The surface this nanobody covers is a patch of helices and loops on a DUF2267 domain-containing protein from Micromonosporaceae, where hydrophobic side chains lie among polar ones and exposed backbone.

Target: MGEHAKSRPVHEASITPAVRGREPVEAGRLDGVDDRTFAALVAEQAGLAKEEALDLIRATLEQLGGQLSGGESRELALDLPIELAGHVTQHDGQAHPEPLRNFTRHLRERTGLNQDEVTRGLRVVLATLSGLPDSARVQHALGQLPAEYRELARTGA

Starting nanobody: QWQLVESGGGLVQAGGSLRLSCTASGFTISEYNTAWYRQTAGNEREWVAFIFVLGLIIYAKSVKGRFTISRDNAKNTVYLQMNSLKPEDTAVYYCATQELTESGEYSWHWGQGTPVTVSS

Predicted starting complex, target first:
């Protein structure tokens, strides 16, 4: 009978989280994952053209950032690869989470993709983001949205 | 019951290569995101490479271009091919899987580790 390890790799990294005034402009801690690599995955798994997948990734991150509180959008960006983090909308406002149905409708409007394409692509995006190393803030951010977002990410894993 | 066993570690000179293996028993490794981590003396474990169920592969900046993660589903095994090894790659290397639970949290399962020493 094995025990599943419950702790994530400990990268309370280097300069500790207790140093809260440090470099607020730095985003993304996961060098090595870029837009092109992520777009290729989404394109393959969702049956999209590469440019369509890239548009969907960007639109998804922008919308997530806009729906989270400003603090959570900043936190989310800190756990993402630097190129992906740049797409997360930053603001100082309150959270305005929407039902997943509204989220996918906005994605369709922004990308021109149909509902099935958006759903397949969004599933891949959310599942992959939540599994990235040192991505506890991604999981926390998804926890602030309706449960259907986490359920979509789970089924895409 | 669920086990991950790493092997393939050892002593190698700088510039050399090693291939680490991580074999799963009690579960199907391809159903889980799988990663290699490493730990140097006095430091916390750090991730090295991930292979996702959906096929994404990512590397830590310090190893990109030198290390390759791969999976052989028939052998229920994930590999780490380490080329152009440097003394700073000296560490105990751990295999780990993550499972996204129904609550949305990840559950981790770790192997025992395999030591790698890279001499100058």
């Amino acid at each position: 009978m094995g025990e599943h390890a419950k702790s994530r790799p400990v990268h309370e990294a280097s300069i500790t989280p207790a140093v809260r005034g440090r470099e607020p402009v730095e985003a993304g801690r996961l060098d090595g994952v870029d837009d092109r690599t992520f777009a290729a995955l989404v394109a393959e798994q969702a049956g999209l053209a590469k440019e369509e997948a890239l548009d969907l990734i960007r639109a998804t991150l922008e919308q997530l950032g806009g729906q989270l509180s400003g603090g959570e959008s900043r936190e989310l960006a800190l756990d993402l690869p630097i190129e992906l983090a740049g797409h997360v909308t930053q603001h100082d406002g309150q959270a305005h989470p929407e039902p997943l149905r509204n989220f996918t409708r906005h994605l369709r409007e922004r990308t021109g993709l149909n509902q099935d394409e958006v759903t397949r692509g969004l599933r891949v995006v959310l599942a992959t983001l939540s599994g990235l190393p040192d991505s506890a803030r991604v999981q926390h951010a998804l926890g602030q949205l309706p449960a259907e977002y986490r359920e979509l990410a789970r089924t895409g894993a | 019951q669920w086990q991950l066993v790493e092997s393939g570690g050892g002593l190698v000179q700088a510039g050399g290569s090693l291939r680490l293996s991580c074999t799963a028993s009690g579960f199907t490794i391809s159903e889980y995101n799988t990663a290699w981590y490493r730990q140097t003396a006095g430091n916390e474990r750090e991730w090295v490479a991930f292979i996702f169920v959906l096929g994404l592969i990512i590397y830590a900046k310090s190893v990109k271009g030198r290390f390759t993660i791969s999976r052989d589903n028939a052998k229920n095994t994930v590999y780490l091919q380490m080329n152009s090894l440097k003394p700073e790659d000296t560490a105990v290397y751990y295999c780990a899987t993550q499972e996204l639970t129904e609550s949305g949290e990840y559950s981790w399962h770790w192997g025992q580790g395999t030591p790698v020493t890279v001499s100058s």

Residues are numbered sequentially along each chain, not by an antibody scheme. Each mutant is made from the best binder so far, called the incumbent, and compared with it. All structures and effects on binding are computed, and none has been tested experimentally.

## Positions 50 and 56

In the binder's CDR2, F50 rests on the target's P133, and L56 on the target's L41. Are F to V at position 50 and L to N at position 56 together likely to hurt the interaction?

Prediction: No, it probably stays about the same, and the starting design remains the incumbent. Both new residues keep the old partners, while binder Q98 gains a hydrogen bond to the backbone of target S130. Neither position seems to demand a large hydrophobic side chain here.

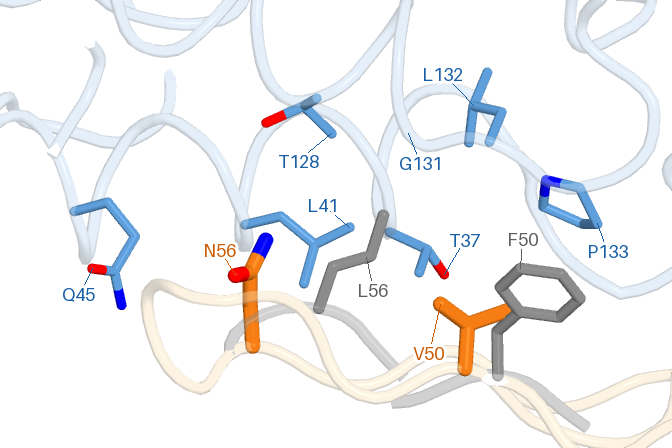
F to V at position 50 and L to N at position 56 (old side chains gray, new orange), with target residues including L41 and P133 in blue. Dashes in these pictures mark polar contacts in a single prediction; the text goes by what most predictions agree on, which may be fewer bonds.

## Position 108

W108, in CDR3, lies against the target's R8. What is W to Y at position 108 likely to do to binding?

Prediction: Likely enhance it, so this mutant becomes the incumbent. The binder shifts, and Y108 has no lasting contact with the target. The contacts do not explain the gain.

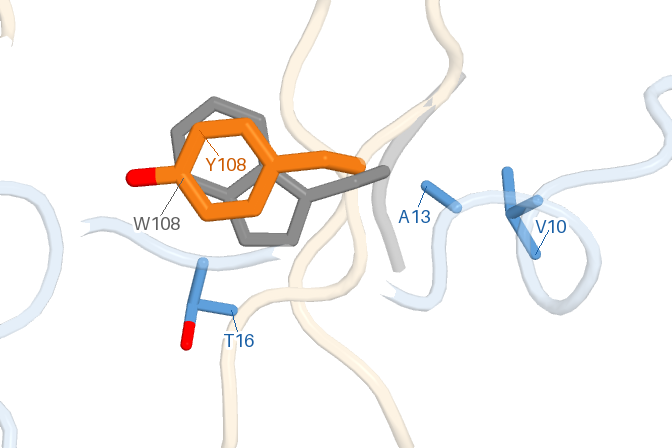
W to Y at position 108, with the old binder overlaid on the new pose and target V10, A13 and T16 shown.

## Threonine at 31

E31, in CDR1, has no steady partner on the target. Relative to the incumbent, does E to T at position 31 give a tighter or a looser binder?

Prediction: Neither; the modelled affinity is about level, and the incumbent stays. T31 also finds no partner, which may be why losing the charge matters little.

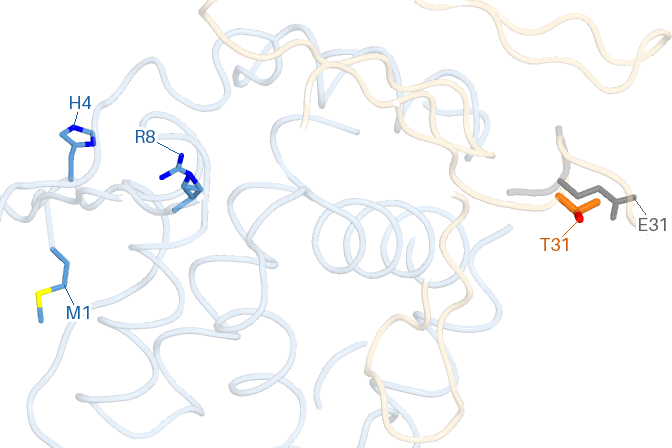
E to T at position 31, with target M1, H4 and R8.

## Aspartate at 31

E to D at position 31 shortens the same unengaged side chain but keeps its charge. Does it leave the target more firmly bound?

Prediction: No, about as firmly, and the mutation is dropped. D31 only grazes the target's T155, probably too lightly to matter.

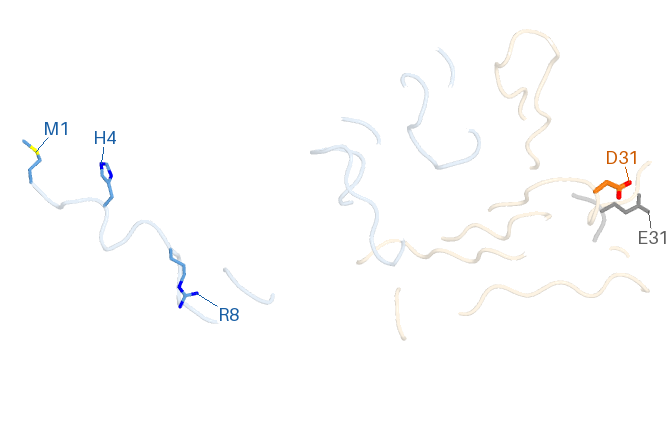
E to D at position 31, with target M1, H4 and R8.

## Positions 32 and 106

Binder Y32 has no stable contact, while Y106 lies on the target's S130 and G131 and hydrogen-bonds to its A127 backbone. True or false: with Y to F at position 32 and Y to D at position 106, the nanobody binds less well than the incumbent?

Prediction: False; it should bind about as well, and the incumbent stays. F32 brushes target A157, and D106 loses the tyrosine's contacts. Binder L100 trades target A153 for S130, and binder E102 gains a backbone hydrogen bond to target R150, though near the like charge of target E151. These shifts in CDR3 may offset the loss.

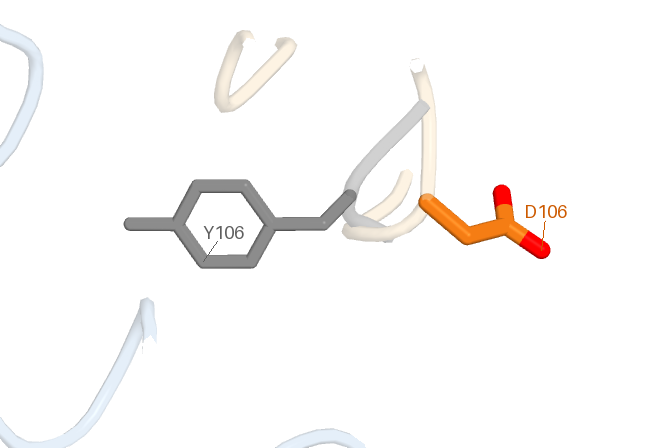
Y to D at position 106, with the old binder overlaid on the new pose and no target residue near enough to draw.

## Isoleucine at 101

T101, in CDR3, just reaches the target's R154. Is T to I at position 101 likely to hurt the interaction?

Prediction: No, it probably changes little, and the mutation is not kept. I101 makes no steady contact, so its extra hydrophobic surface apparently goes unused.

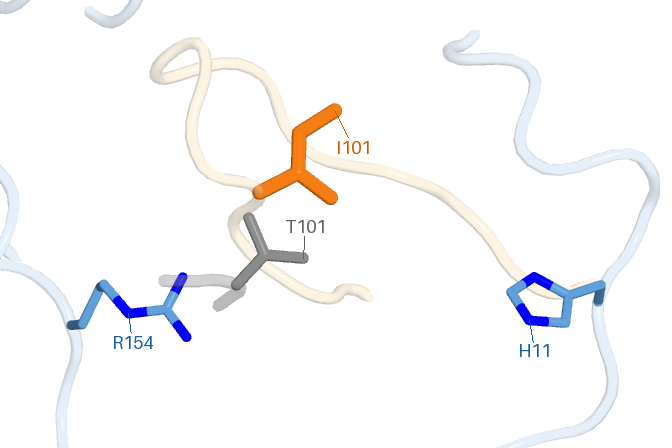
T to I at position 101, with target H11 and R154.

## Position 54

L54, in CDR2, sits against the target's Q45 and V124, with a backbone hydrogen bond to Q45. What is L to Y at position 54 likely to do to binding?

Prediction: Likely enhance it greatly, making this mutant the incumbent. Y54 keeps those contacts and adds target R123 and A127, suggesting that a ring covers this helical surface better than leucine. Binder E31, Y32 and V53 also gain contacts along target T155 and G156, while binder I58 leaves target V33.

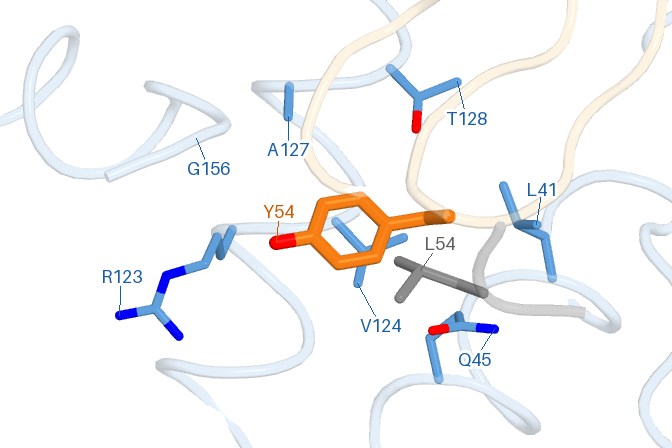
L to Y at position 54, with target Q45, R123, V124 and A127.

## Histidine at 52

F52, in CDR2, presses against the target's T128, G131 and L132. Does F to H at position 52 make a tighter or a looser binder than the incumbent?

Prediction: Much looser, so F52 stays. H52 touches target T128 and hydrogen-bonds to the A127 backbone, but loses G131 and L132. The binder also loses its contacts with target G156 and its hydrogen bond to target Q45. A polar ring seems a poor substitute for phenylalanine's hydrophobic packing.

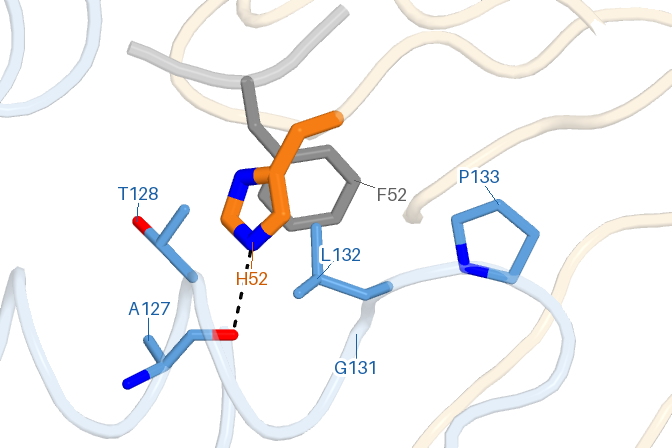
F to H at position 52, with target A127, T128, G131 and L132.

## Aspartate at 101

In the present incumbent, T101 grazes the target's R150. Does T to D at position 101 leave the target more firmly held?

Prediction: No, about as firmly, and the incumbent stands. Aspartate can pair with arginine, but D101 still only brushes R150, so the added charge probably contributes little.

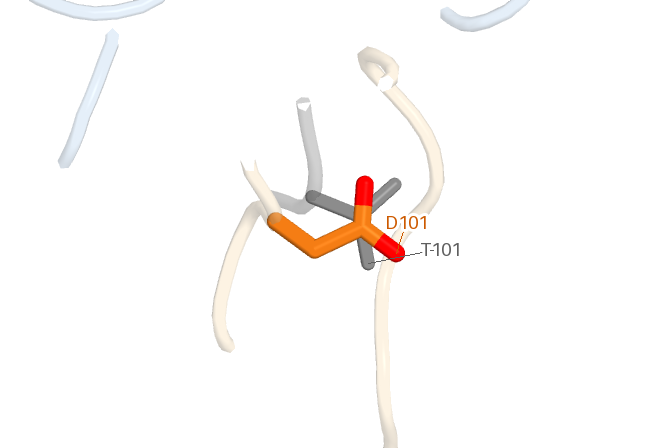
T to D at position 101, with the old binder overlaid on the new pose and no target residue within drawing range.

## Position 98

Q98, in CDR3, rests on the target's G131 and hydrogen-bonds to its backbone. True or false: with Q to V at position 98, the nanobody no longer binds as well as the incumbent?

Prediction: True; it is expected to bind far less well, and Q98 stays. The mutant cannot be placed reliably on the target, so its contacts are unknown. Valine's short, nonpolar side chain cannot make that hydrogen bond, a plausible cause.

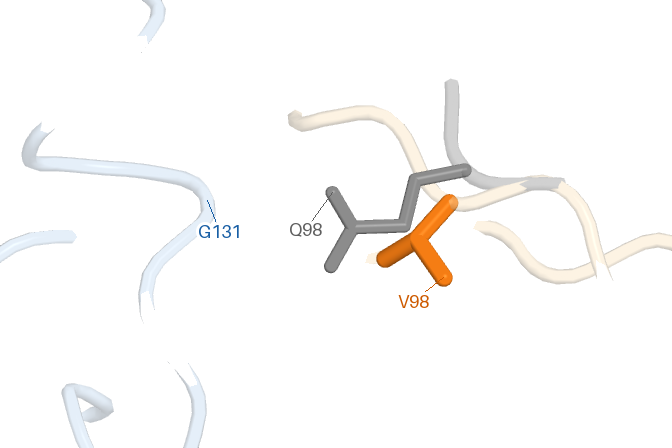
Q to V at position 98, with the mutant overlaid on the earlier pose beside target G131.

## Positions 54 and 104

Binder Y54 covers the target's Q45, R123, V124 and A127, while G104 in CDR3 scarcely reaches the target's Q139 and R150. Are Y to F at position 54 and G to F at position 104 likely to hurt the interaction?

Prediction: No, they should help, and both pass into the new incumbent. F54 keeps the packing and adds target T155, but loses the backbone hydrogen bond to Q45. F104 settles among target S130, L142, G143, Y149, R150 and A153, the last of which binder L100 gives up. Burying a ring where there was no side chain could explain the gain, but neither mutation is tried alone.

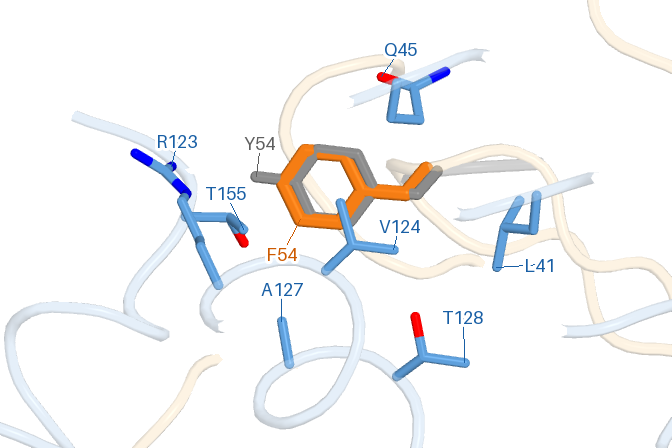
Y to F at position 54, with target Q45, R123, V124, A127 and T155.

## Serine at 52

Binder F52 still lies on the target's T128, G131 and L132. What is F to S at position 52 likely to do to binding?

Prediction: Likely diminish it sharply, so the incumbent stays. S52 has no lasting contact, and binder E31 and L56 lose contacts too. Binder F50 now reaches target G131, but such adjustments apparently cannot replace the missing ring.

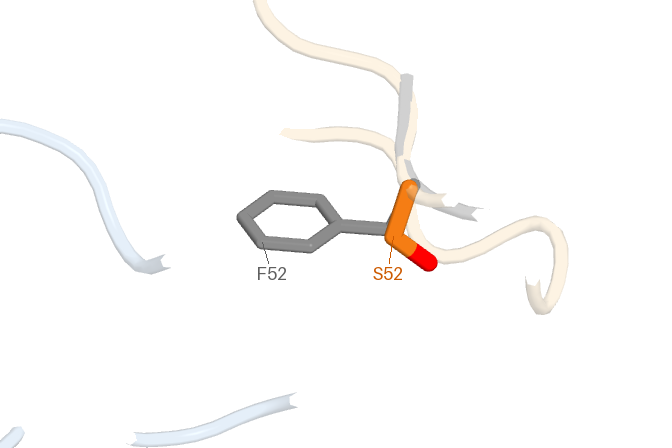
F to S at position 52, with the old binder overlaid on the new pose and no target residue close enough to show.

## Positions 31 and 56

Binder E31 now makes backbone hydrogen bonds to the target's T155 and G156, and binder L56 touches target V33 and T128. Do E to P at position 31 and L to Q at position 56 give a tighter or a looser binder?

Prediction: Looser, and neither is kept. The binder takes a different pose, with P31 disengaged and Q56 against target A40 and L41. Proline restricts the backbone and lacks an amide hydrogen, which could disrupt those bonds, though the polar glutamine may share the blame.

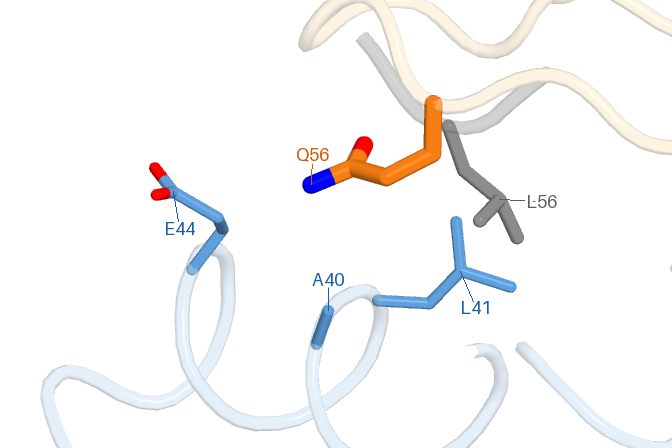
L to Q at position 56, with the old binder overlaid on the new pose and target A40, L41 and E44 shown.

## Histidine at 52, in another background

The incumbent now carries F54 and F104, with F52 on the target's T128, G131 and L132 as before. Does F to H at position 52 hold the target more firmly in this setting?

Prediction: No, far less firmly, and the incumbent stands. H52 again keeps target T128 and bonds to the A127 backbone while losing G131 and L132. The repeat suggests that this spot needs hydrophobic bulk in either background.

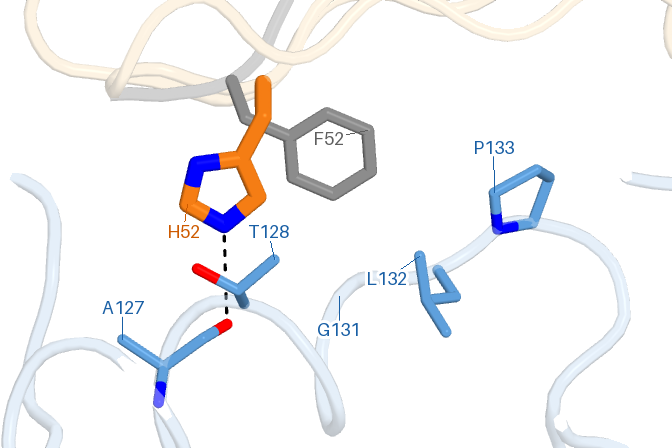
F to H at position 52, beside target A127, T128, G131 and L132.

## Positions 54 and 100

Binder F54 contacts the target's Q45, R123, V124, A127 and T155. Binder L100 lies along target R150 and R154, with a backbone hydrogen bond to the latter. True or false: F to Y at position 54 with L to T at position 100 weakens binding?

Prediction: False; computed binding is about the same, and the incumbent stays. Y54 loses T155 but regains the bond to Q45, while T100 keeps only the packing against R154. Either ring seems acceptable at 54, although opposing effects of the two mutations could cancel.

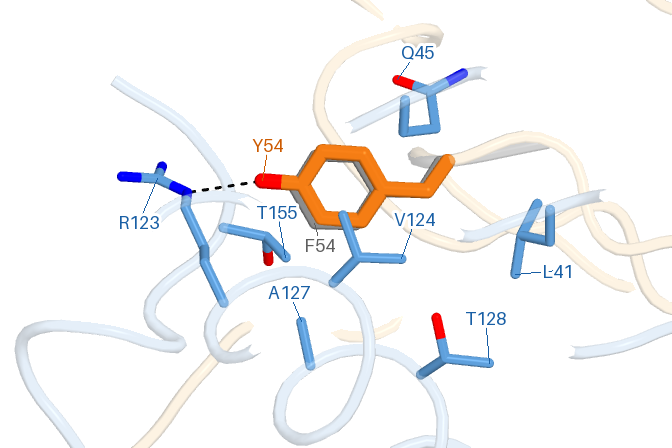
F to Y at position 54, with target Q45, R123, V124, A127 and T155.

## Positions 103 and 106

Binder S103 skims the target's Q139, G143 and R150. Binder Y106 rests on target S130 and G131 and hydrogen-bonds to S130. Are S to M at position 103 and Y to S at position 106 likely to hurt the interaction?

Prediction: Yes, they likely do, and both are dropped. M103 only skims the same residues, and S106 exchanges the tyrosine's contacts for a hydrogen bond to target Q139. The binder regains a backbone bond to target Q45 but loses those to T155 and R154. Losing the ring may matter, yet aspartate at 106 is tolerated in an earlier pairing, so the cause is uncertain.

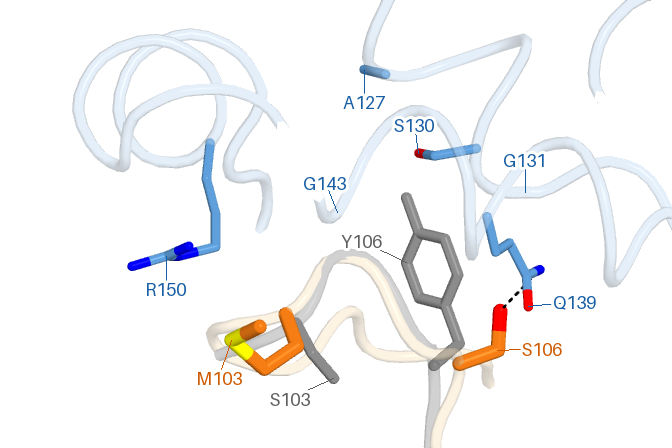
S to M at position 103 and Y to S at position 106, with target S130, G131, Q139, G143 and R150.

## What does this target want from a binder?

The best design overall is the last incumbent: QWQLVESGGGLVQAGGSLRLSCTASGFTISEYNTAWYRQTAGNEREWVAFIFVFGLIIYAKSVKGRFTISRDNAKNTVYLQMNSLKPEDTAVYYCATQELTESFEYSYHWGQGTPVTVSS

It carries L to F at position 54, G to F at position 104 and W to Y at position 108. It is predicted to bind far better than the start, with a confidently modelled interface.

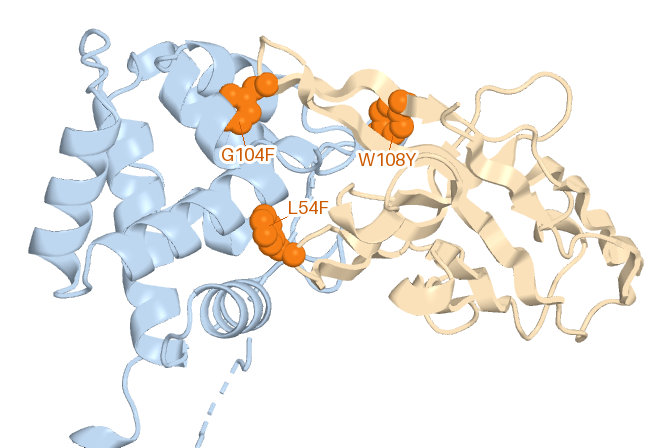
The final complex, with the target pale blue, the binder pale orange and the side chains changed from the start as orange spheres.

The predictions favor aromatic rings in CDR2. Binder position 52 wants phenylalanine against target T128, G131 and L132, and position 54 wants tyrosine or phenylalanine across target Q45, R123, V124 and A127. In CDR3, they favor glutamine at 98, bonded to the backbone of target G131. Phenylalanine at 104 fits against target L142, Y149 and their neighbors, though its benefit is seen only in a pair. Tyrosine is preferred to tryptophan at 108, without an evident reason in the contacts.

Binder position 101 accepts isoleucine or aspartate, and 31 accepts threonine or aspartate, at least before it engages the target. The predictions argue most strongly against small or polar residues at 52 and valine at 98. They also disfavor proline at 31 paired with glutamine at 56, and methionine at 103 paired with serine at 106.